Minibinder variants against Xanthomonas group 1 truncated hemoglobin

Target, group 1 truncated hemoglobin from Xanthomonas: MNRWLRGCLMCMLCLLGACATTRTQPTLYDELGGQAGIEALVETMLSRIADDQRIVDKFARVNIVMLNARLVQKFCHVADGPCPDTAKSMQQAHQHLAIREGDFNALVEDLNWAMDQQKIPRRTQNRLLARLAAMHGEIVNH

Starting minibinder: QLKMNMRPLRLFLKMFIRRVIREAKKAGITDKEEIKKEAFKQARRYYPNADKESNEEAEKMFEELFEELFEESQQ

Predicted complex (target, then binder):
């Protein structure tokens, strides 16, 4: 019963928000800013990749408009948004890119940069990266 | 339709064209048409499978961006 020692009576009903612990916890999709936020994130990431000499040539002969659409859809799905899983499409695209471990690190750095530009909180960034890392293990390895 | 957002392509082309112009200057290449030809050849790598209308829109976008960015680089 140490909780009463805090003396947070003025908002205790809201703070007792047992309702809040049982109610809506925002999805990762919501925390990324929904569809519009994910679209901005992917656009910012692709813009950064375009200026990244380490990896830009890996995107030679890739349709950037289609890649943008597929990344938006994939991030939406991974973030528990209202999007179907397109894992087959992403796996097929990977087979032609010959992604190396160094290339993956550069992609992560560019994504991190884009998330910073969108003012996405670090906790939210780490949640997205964790889910993408699980998916990456299926694609790269291997 | 939902996949026809051309804004990412515009940003990608803009940054790519600036890089091609910058590298041409470093290499001592000053001919505008030669630079434009190289930029266009490389840009097509990123949309060679788009449908006819998207390709025409992308080519118009490239022309507008190249003229703008080349002029900027001469300032």
């Amino acid at each position: 019963m140490n909780r009463w020692l805090r003396g947070c009576l003025m908002c205790m009903l809201c703070l007792l928000g047992a309702c809040a612990t049982t109610r809506t916890q925002p999805t990762l999709y919501d925390e990324l800013g929904g569809q519009a936020g994910i679209e901005a994130l992917v656009e910012t990431m692709l813009s950064r990749i375009a200026d990244d000499q380490r990896i830009v040539d890996k995107f030679a002969r890739v349709n950037i408009v289609m890649l943008n659409a597929r990344l938006v859809q994939k991030f939406c799905h991974v973030a528990d948004g209202p999007c179907p899983d397109t894992a087959k499409s992403m796996q097929q695209a990977h087979q032609h890119l010959a992604i190396r471990e160094g290339d993956f690190n550069a992609l992560v750095e560019d994504l991190n940069w884009a998330m910073d530009q969108q003012k996405i909180p670090r906790r939210t960034q780490n949640r997205l990266l964790a889910r993408l890392a699980a998916m990456h293990g299926e694609i790269v390895n291997h | 339709q939902l996949k026809m957002n051309m804004r990412p392509l515009r940003l990608f082309l803009k940054m790519f064209i600036r890089r091609v112009i910058r590298e041409a200057k470093k290499a001592g290449i000053t001919d505008k048409e030669e630079i434009k030809k190289e930029a266009f050849k490389q840009a097509r790598r990123y949309y060679p499978n788009a449908d006819k209308e998207s390709n025409e829109e992308a080519e118009k976008m490239f022309e507008e961006l190249f003229e703008e960015l080349f002029e900027e680089s001469q300032q």

All structures and binding changes described here were computational predictions, not laboratory measurements.

1. For variant M4I, predicted target affinity was similar to that of the reference (the best design so far, here the starting one). Binder M4, in a loop, had only grazed target V65, so a branched hydrophobic replacement probably had little to disturb. The variant could not be placed confidently on the target, and the reference was kept.

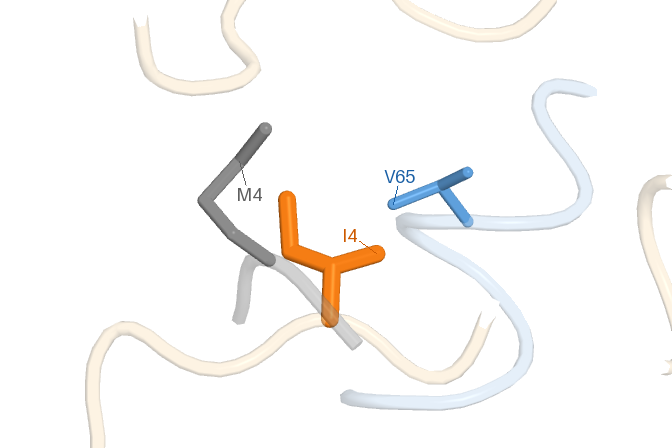
M4I near target V65, with the old side chain gray, the new one orange and target residues blue. Dashes in these pictures mark polar contacts in a single prediction; the description keeps to bonds found in a majority of the models.

2. P8F+F12R was expected to weaken the complex with the target. In binder helix 1, P8 had rested against target L46 and N68, and F12 against target L46, A50 and I64. No reliable pose emerged. Arginine would suit that nonpolar patch poorly, although the added bulk at position 8 may also have mattered.

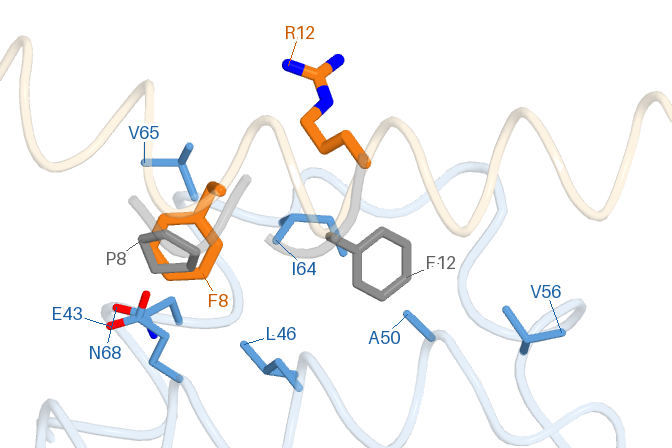
P8F+F12R with target residues including L46, A50, I64 and N68.

3. Given P8Y+A50Y, the variant was expected to fall short of the reference in binding the target. Tyrosines replaced the compact binder P8, beside target L46 and N68, and binder A50, a loop residue that skimmed target N63. Either ring could have crowded the interface, but the pose was too uncertain to tell.

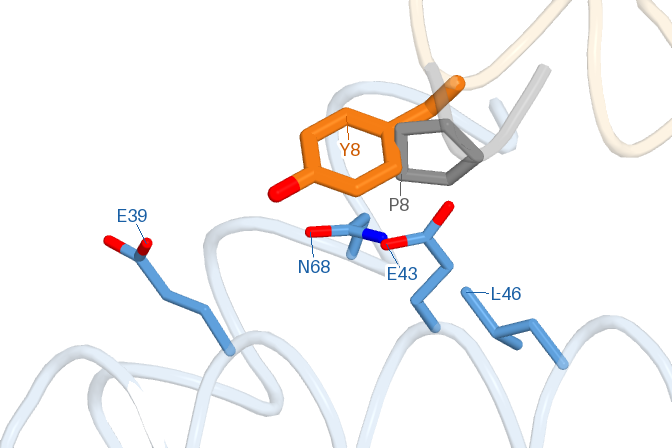
P8Y with target E39, E43, L46 and N68.

4. The N5D+R45I variant was predicted to bind less tightly than the reference. Binder N5 had lightly touched target V65 and N68, while R45 in helix 2 had formed backbone-to-backbone hydrogen bonds with target R61 and V62. Such bonds need no particular side chain, though branched isoleucine might have disturbed their geometry. Without a dependable pose, the cause remained open.

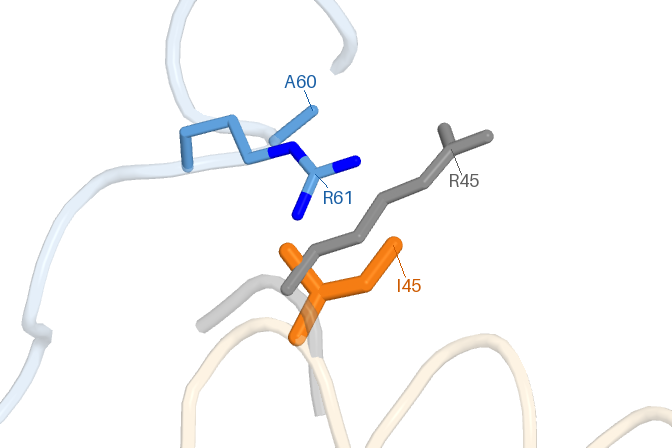
R45I beside target A60 and R61.

5. For variant K3S+P8S, predicted target affinity was lower than the reference's. Binder K3 had no lasting target contact, whereas P8 lay against target L46 and N68. Polar serine may have covered the leucine less well, but the variant's placement was uncertain and neither mutation was tested alone.

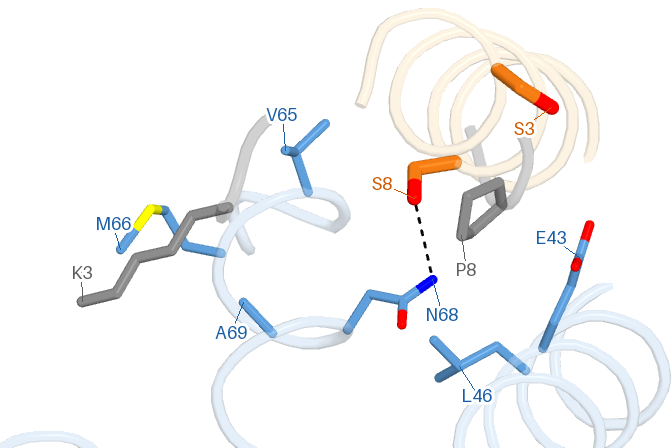
K3S+P8S with target residues including E43, L46, V65 and N68.

6. R19F+R22N was expected to weaken the complex. In binder helix 1, R19 had only brushed target V56, and R22 had made no consistent contact. The mutations removed positive charge from the helix, but those sparse contacts did not explain the result, and no trustworthy pose was obtained.

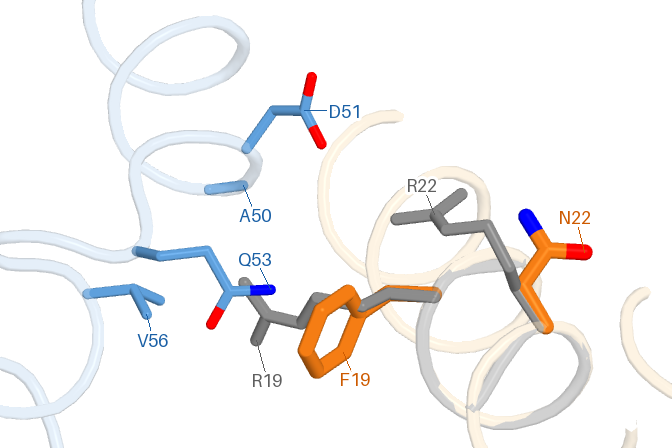
R19F+R22N laid onto the earlier design's pose, with target A50, D51, Q53 and V56.

7. With P8K+R19Y, the variant was expected to fall short of the reference in binding. It put a long, charged side chain where binder P8 had met target L46 and N68, and an aromatic ring where R19 had grazed target V56. Lysine seemed a poor partner for the leucine, though the unresolved pose left either mutation suspect.

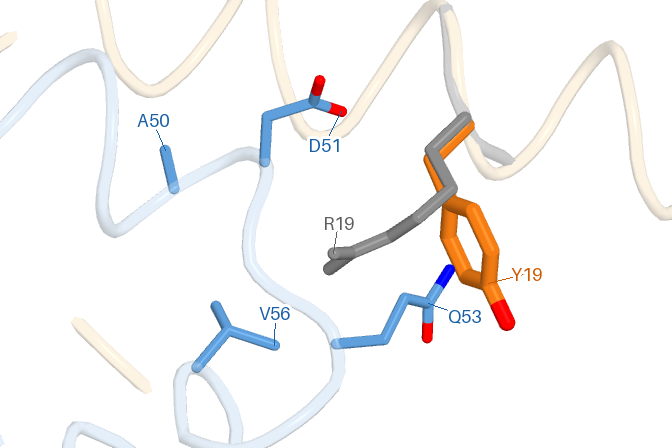
R19Y laid onto the earlier design's pose, with target A50, D51, Q53 and V56.

8. The complex with the R7Q+P8N variant was predicted to be looser than the reference complex. Binder R7 had formed a salt bridge with target E43, which neutral glutamine cannot do, and asparagine put a polar group in place of P8 beside target L46. Either could have contributed; the new contacts could not be established.

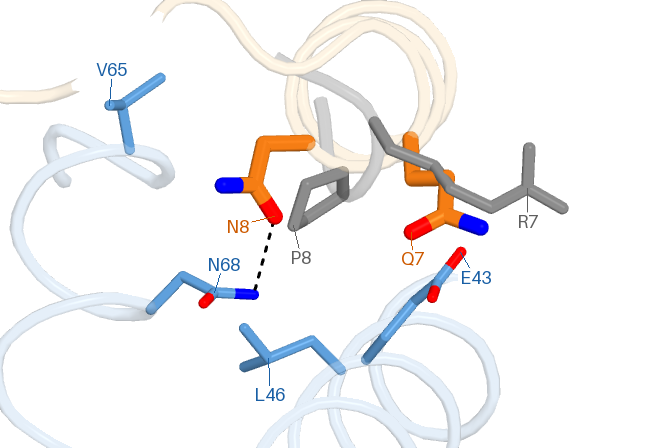
R7Q+P8N with target E43, L46, V65 and N68.

9. For variant L11V+R45D, modelled affinity was lower than the reference's. Binder L11 had made marginal contact with target E43 and S47, and R45 had bonded through its backbone to target R61 and V62. Valine and aspartate are shorter and less favorable in helices, a possible explanation that the uncertain pose could not confirm.

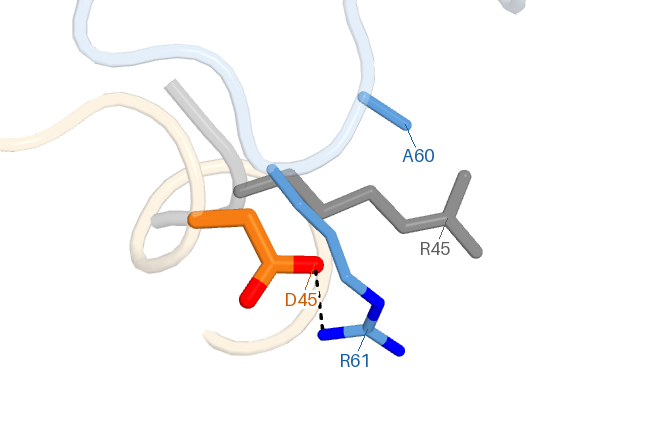
R45D beside target A60 and R61.

10. F40L+P48K was expected to strengthen the complex, and it became the reference. Binder position 40, in helix 2, had no stable target contact before or after. Loop residue P48 had none either, but K48 formed a backbone hydrogen bond to target N63. Proline lacks an amide hydrogen and restricts the backbone, so its removal plausibly helped, although F40L could have contributed. The binder also shifted: its L2, P8 and F12 gained contact with target V65, E43 and F59, respectively, while its P8, L9 and Y46 lost contact with target N68, V65 and F59.

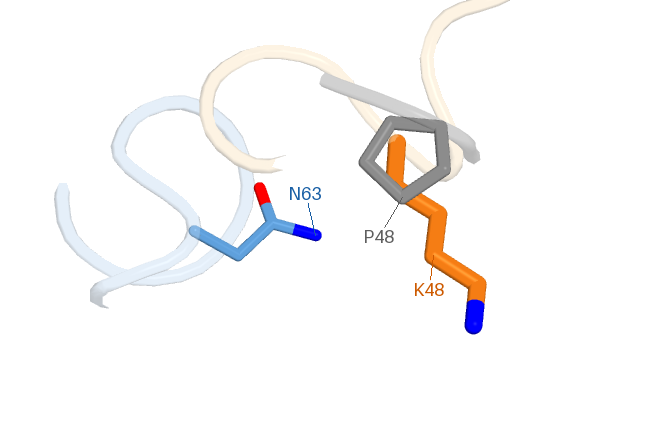
P48K beside target N63, with the old binder laid onto the new pose.

11. Given L9M, the variant was expected to surpass the reference in binding by a wide margin, and it was carried forward. After the shift, binder L9 in helix 1 had no persistent partner. M9 reached target I64, and binder M4 gained contact with target N68. The longer, more flexible methionine probably extended hydrophobic coverage to a spot that leucine had missed.

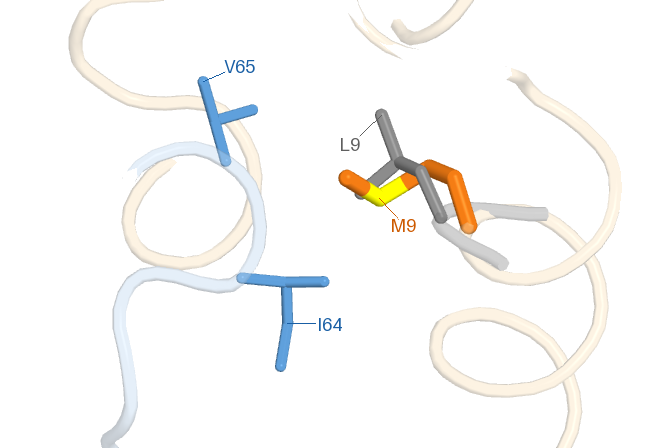
L9M with target I64 and V65.

12. The L11H+N49G variant was predicted to bind far less tightly than the reference. Binder H11 lay against target S47 as L11 had. In the loop, binder N49 had hydrogen-bonded to target N63 and leaned on M66, and glycine kept neither interaction. Binder R7 gained packing against target E43, but M4 and M9 lost target N68 and I64. A loosened loop was one plausible cause, though histidine could have shared the blame.

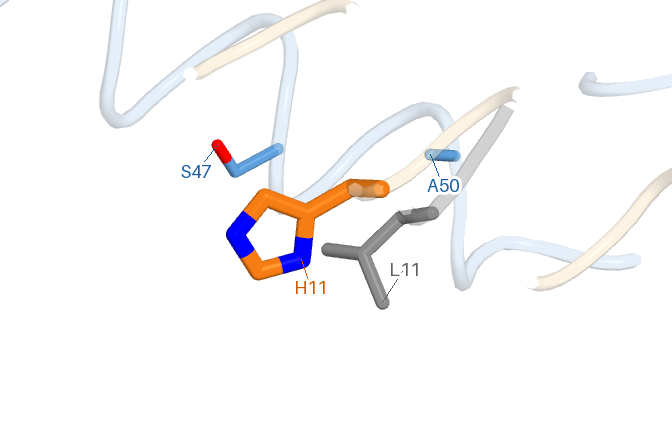
L11H with target S47 and A50.

13. For variant M4I+L11H, predicted affinity was far below the reference's, and no credible pose was found. Binder M4 had by now settled against target V65 and N68, and L11 against target S47. Polar histidine may have suited that spot less well than leucine, but the earlier neutral result for M4I came from a different pose and did not clear it here.

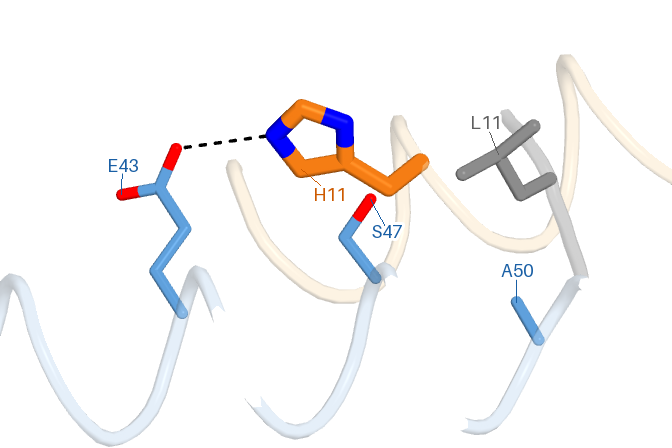
L11H with target E43, S47 and A50.

14. P8V was expected to weaken the complex greatly. Binder V8 touched target E43 and L46 just as P8 had, while binder M4 lost target N68 and F12 lost target V56. The local contacts did not account for so large a drop; a subtle repositioning of helix 1 was one possibility.

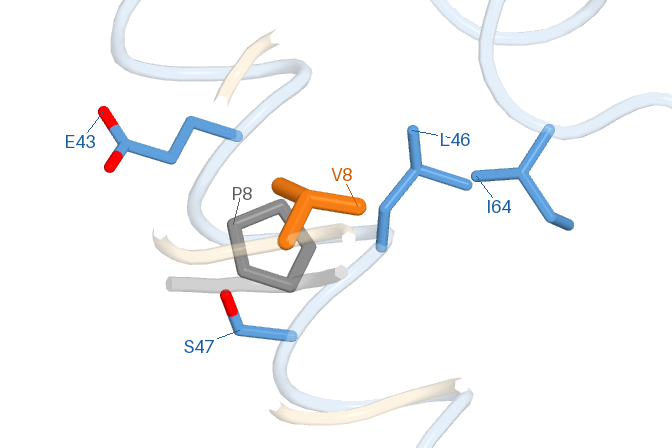
P8V with target E43, L46, S47 and I64.

15. With R19I+Y47W, the variant was expected to fall far short of the reference in binding. Binder R19 now lay against target D57 in a salt bridge, which isoleucine cannot form. Y47, in binder helix 2, had only skimmed target V65. Losing the charge pair was a likely cost, but the pose was unreliable and the larger tryptophan might also have interfered.

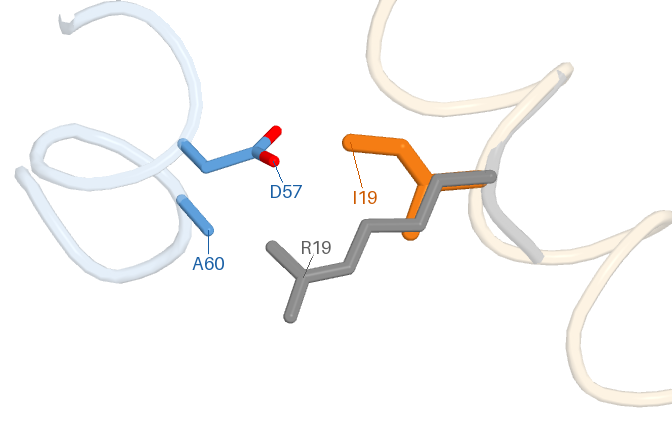
R19I laid onto the earlier design's pose, with target D57 and A60.

16. The complex with the P8V+L11H variant was predicted to be much weaker than the reference complex. Binder V8 kept target E43 and L46, and H11 kept target S47 while adding a hydrogen bond to D51. Binder R7 gained packing against target E43, but M4 lost target N68 and F12 lost target I49 and V56. The new hydrogen bond evidently did not offset the large drop already seen with P8V alone.

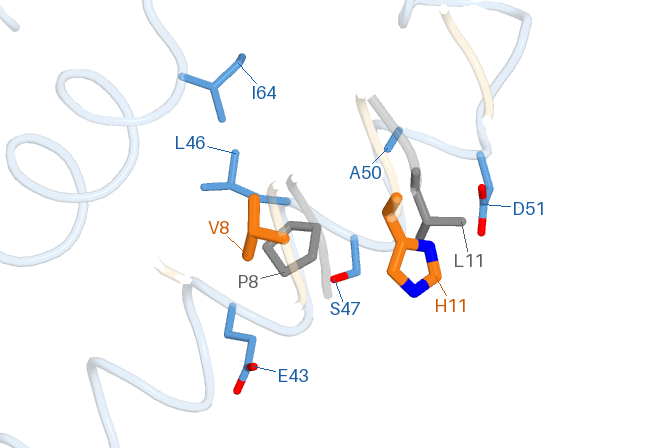
P8V+L11H with target residues including E43, L46, S47 and D51.

17. For variant R7H+K48W, computed affinity was far lower than the reference's. Binder R7 had formed a salt bridge with target E43, which shorter, mostly neutral histidine would struggle to keep. K48 had bonded through its backbone to target N63, and bulky tryptophan might have displaced that loop. With no convincing pose, neither effect could be confirmed.

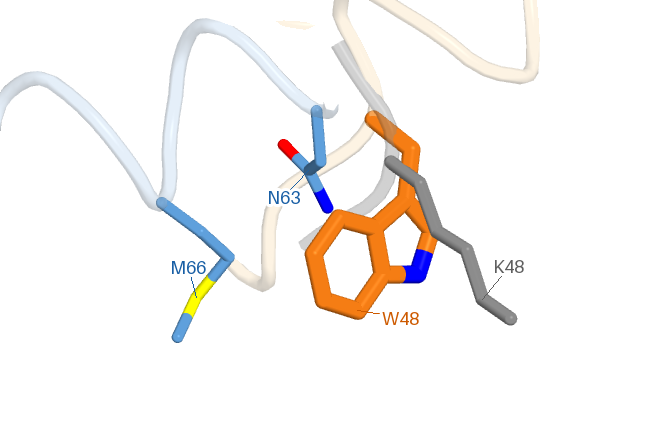
K48W laid onto the earlier design's pose, with target N63 and M66.

18. M6K+P8V was expected to strengthen the complex, and it became the reference. Binder position 6, in helix 1, had no steady partner as either residue. V8 retained proline's contacts with target E43 and L46, and binder M4 lost target N68. Because P8V alone had done much worse on the same reference, the comparison credited M6K, at least alongside valine. The contacts did not show why; lysine may have better suited an exposed position.

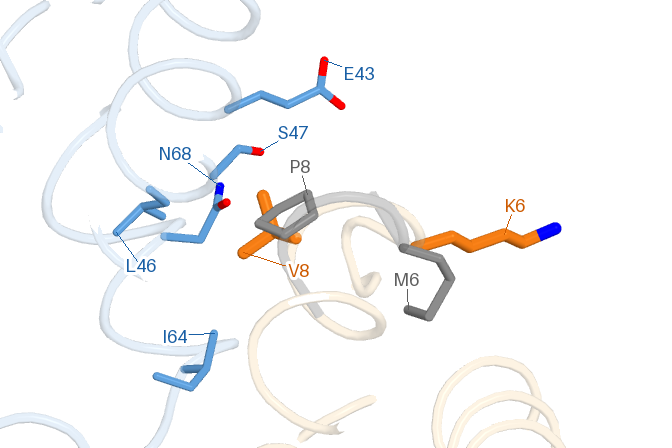
M6K+P8V with target residues including E43, L46 and N68.

19. Given R19M+R45E, the variant was expected to fall far short of the reference in binding. Binder M19 touched target A60 in place of the salt bridge to D57, and binder M15 gained target V56. R45 had sat near the like-charged target R61, yet E45 formed no salt bridge there and only brushed target V62 and N63. Losing the D57 pairing may have outweighed any relief of repulsion, though the mutations were not separated.

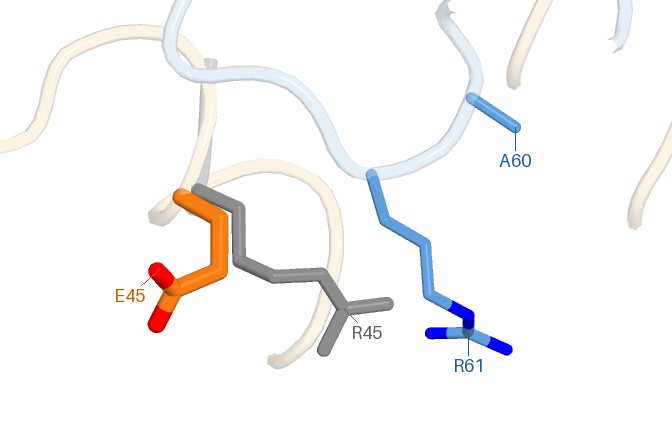
R45E beside target A60 and R61.

The best design was variant 18, which carried M6K+P8V+L9M+F40L+P48K. It had a confidently modelled interface and was predicted to bind far better than the starting design.

Final minibinder: QLKMNKRVMRLFLKMFIRRVIREAKKAGITDKEEIKKEALKQARRYYKNADKESNEEAEKMFEELFEELFEESQQ

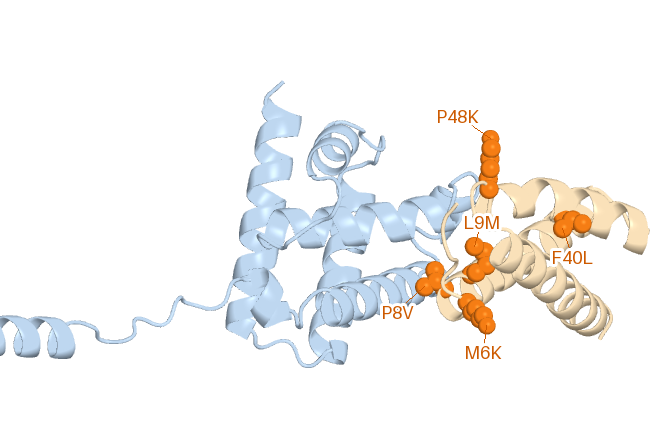
The final complex, with the target pale blue, the binder pale orange and side chains that differ from the start as orange spheres.

The predictions favored hydrophobic coverage at the center of the site. Binder F12 lay against target L46, I49, A50, F59 and I64, flanked by F16 on target A60 and Y46 on target A60 and I64. Methionine at binder position 9, reaching target I64, gave the clearest single gain. Position 8, facing target E43 and L46, appeared to suit a compact nonpolar residue, although valine was favored only together with K6. Binder L2, M4 and A50 covered target V65.

Around that center, the predictions favored polar anchors: arginine at binder position 19 for target D57, backbone hydrogen bonds from Y46 to target I64 and V65, and a non-proline residue at position 48 whose backbone could bond to target N63. Binder N49 rested on target M66, L11 met target S47, and N5, rather than R7, engaged target E43 in the final model.

The predictions disfavored aromatic or polar residues at binder position 8, histidine at 11, arginine at 12, glycine at 49, and replacing the arginines at 7, 19 or 45, even though R45 sat near target R61. Each of these warnings came from paired mutations, so none was established for a single residue.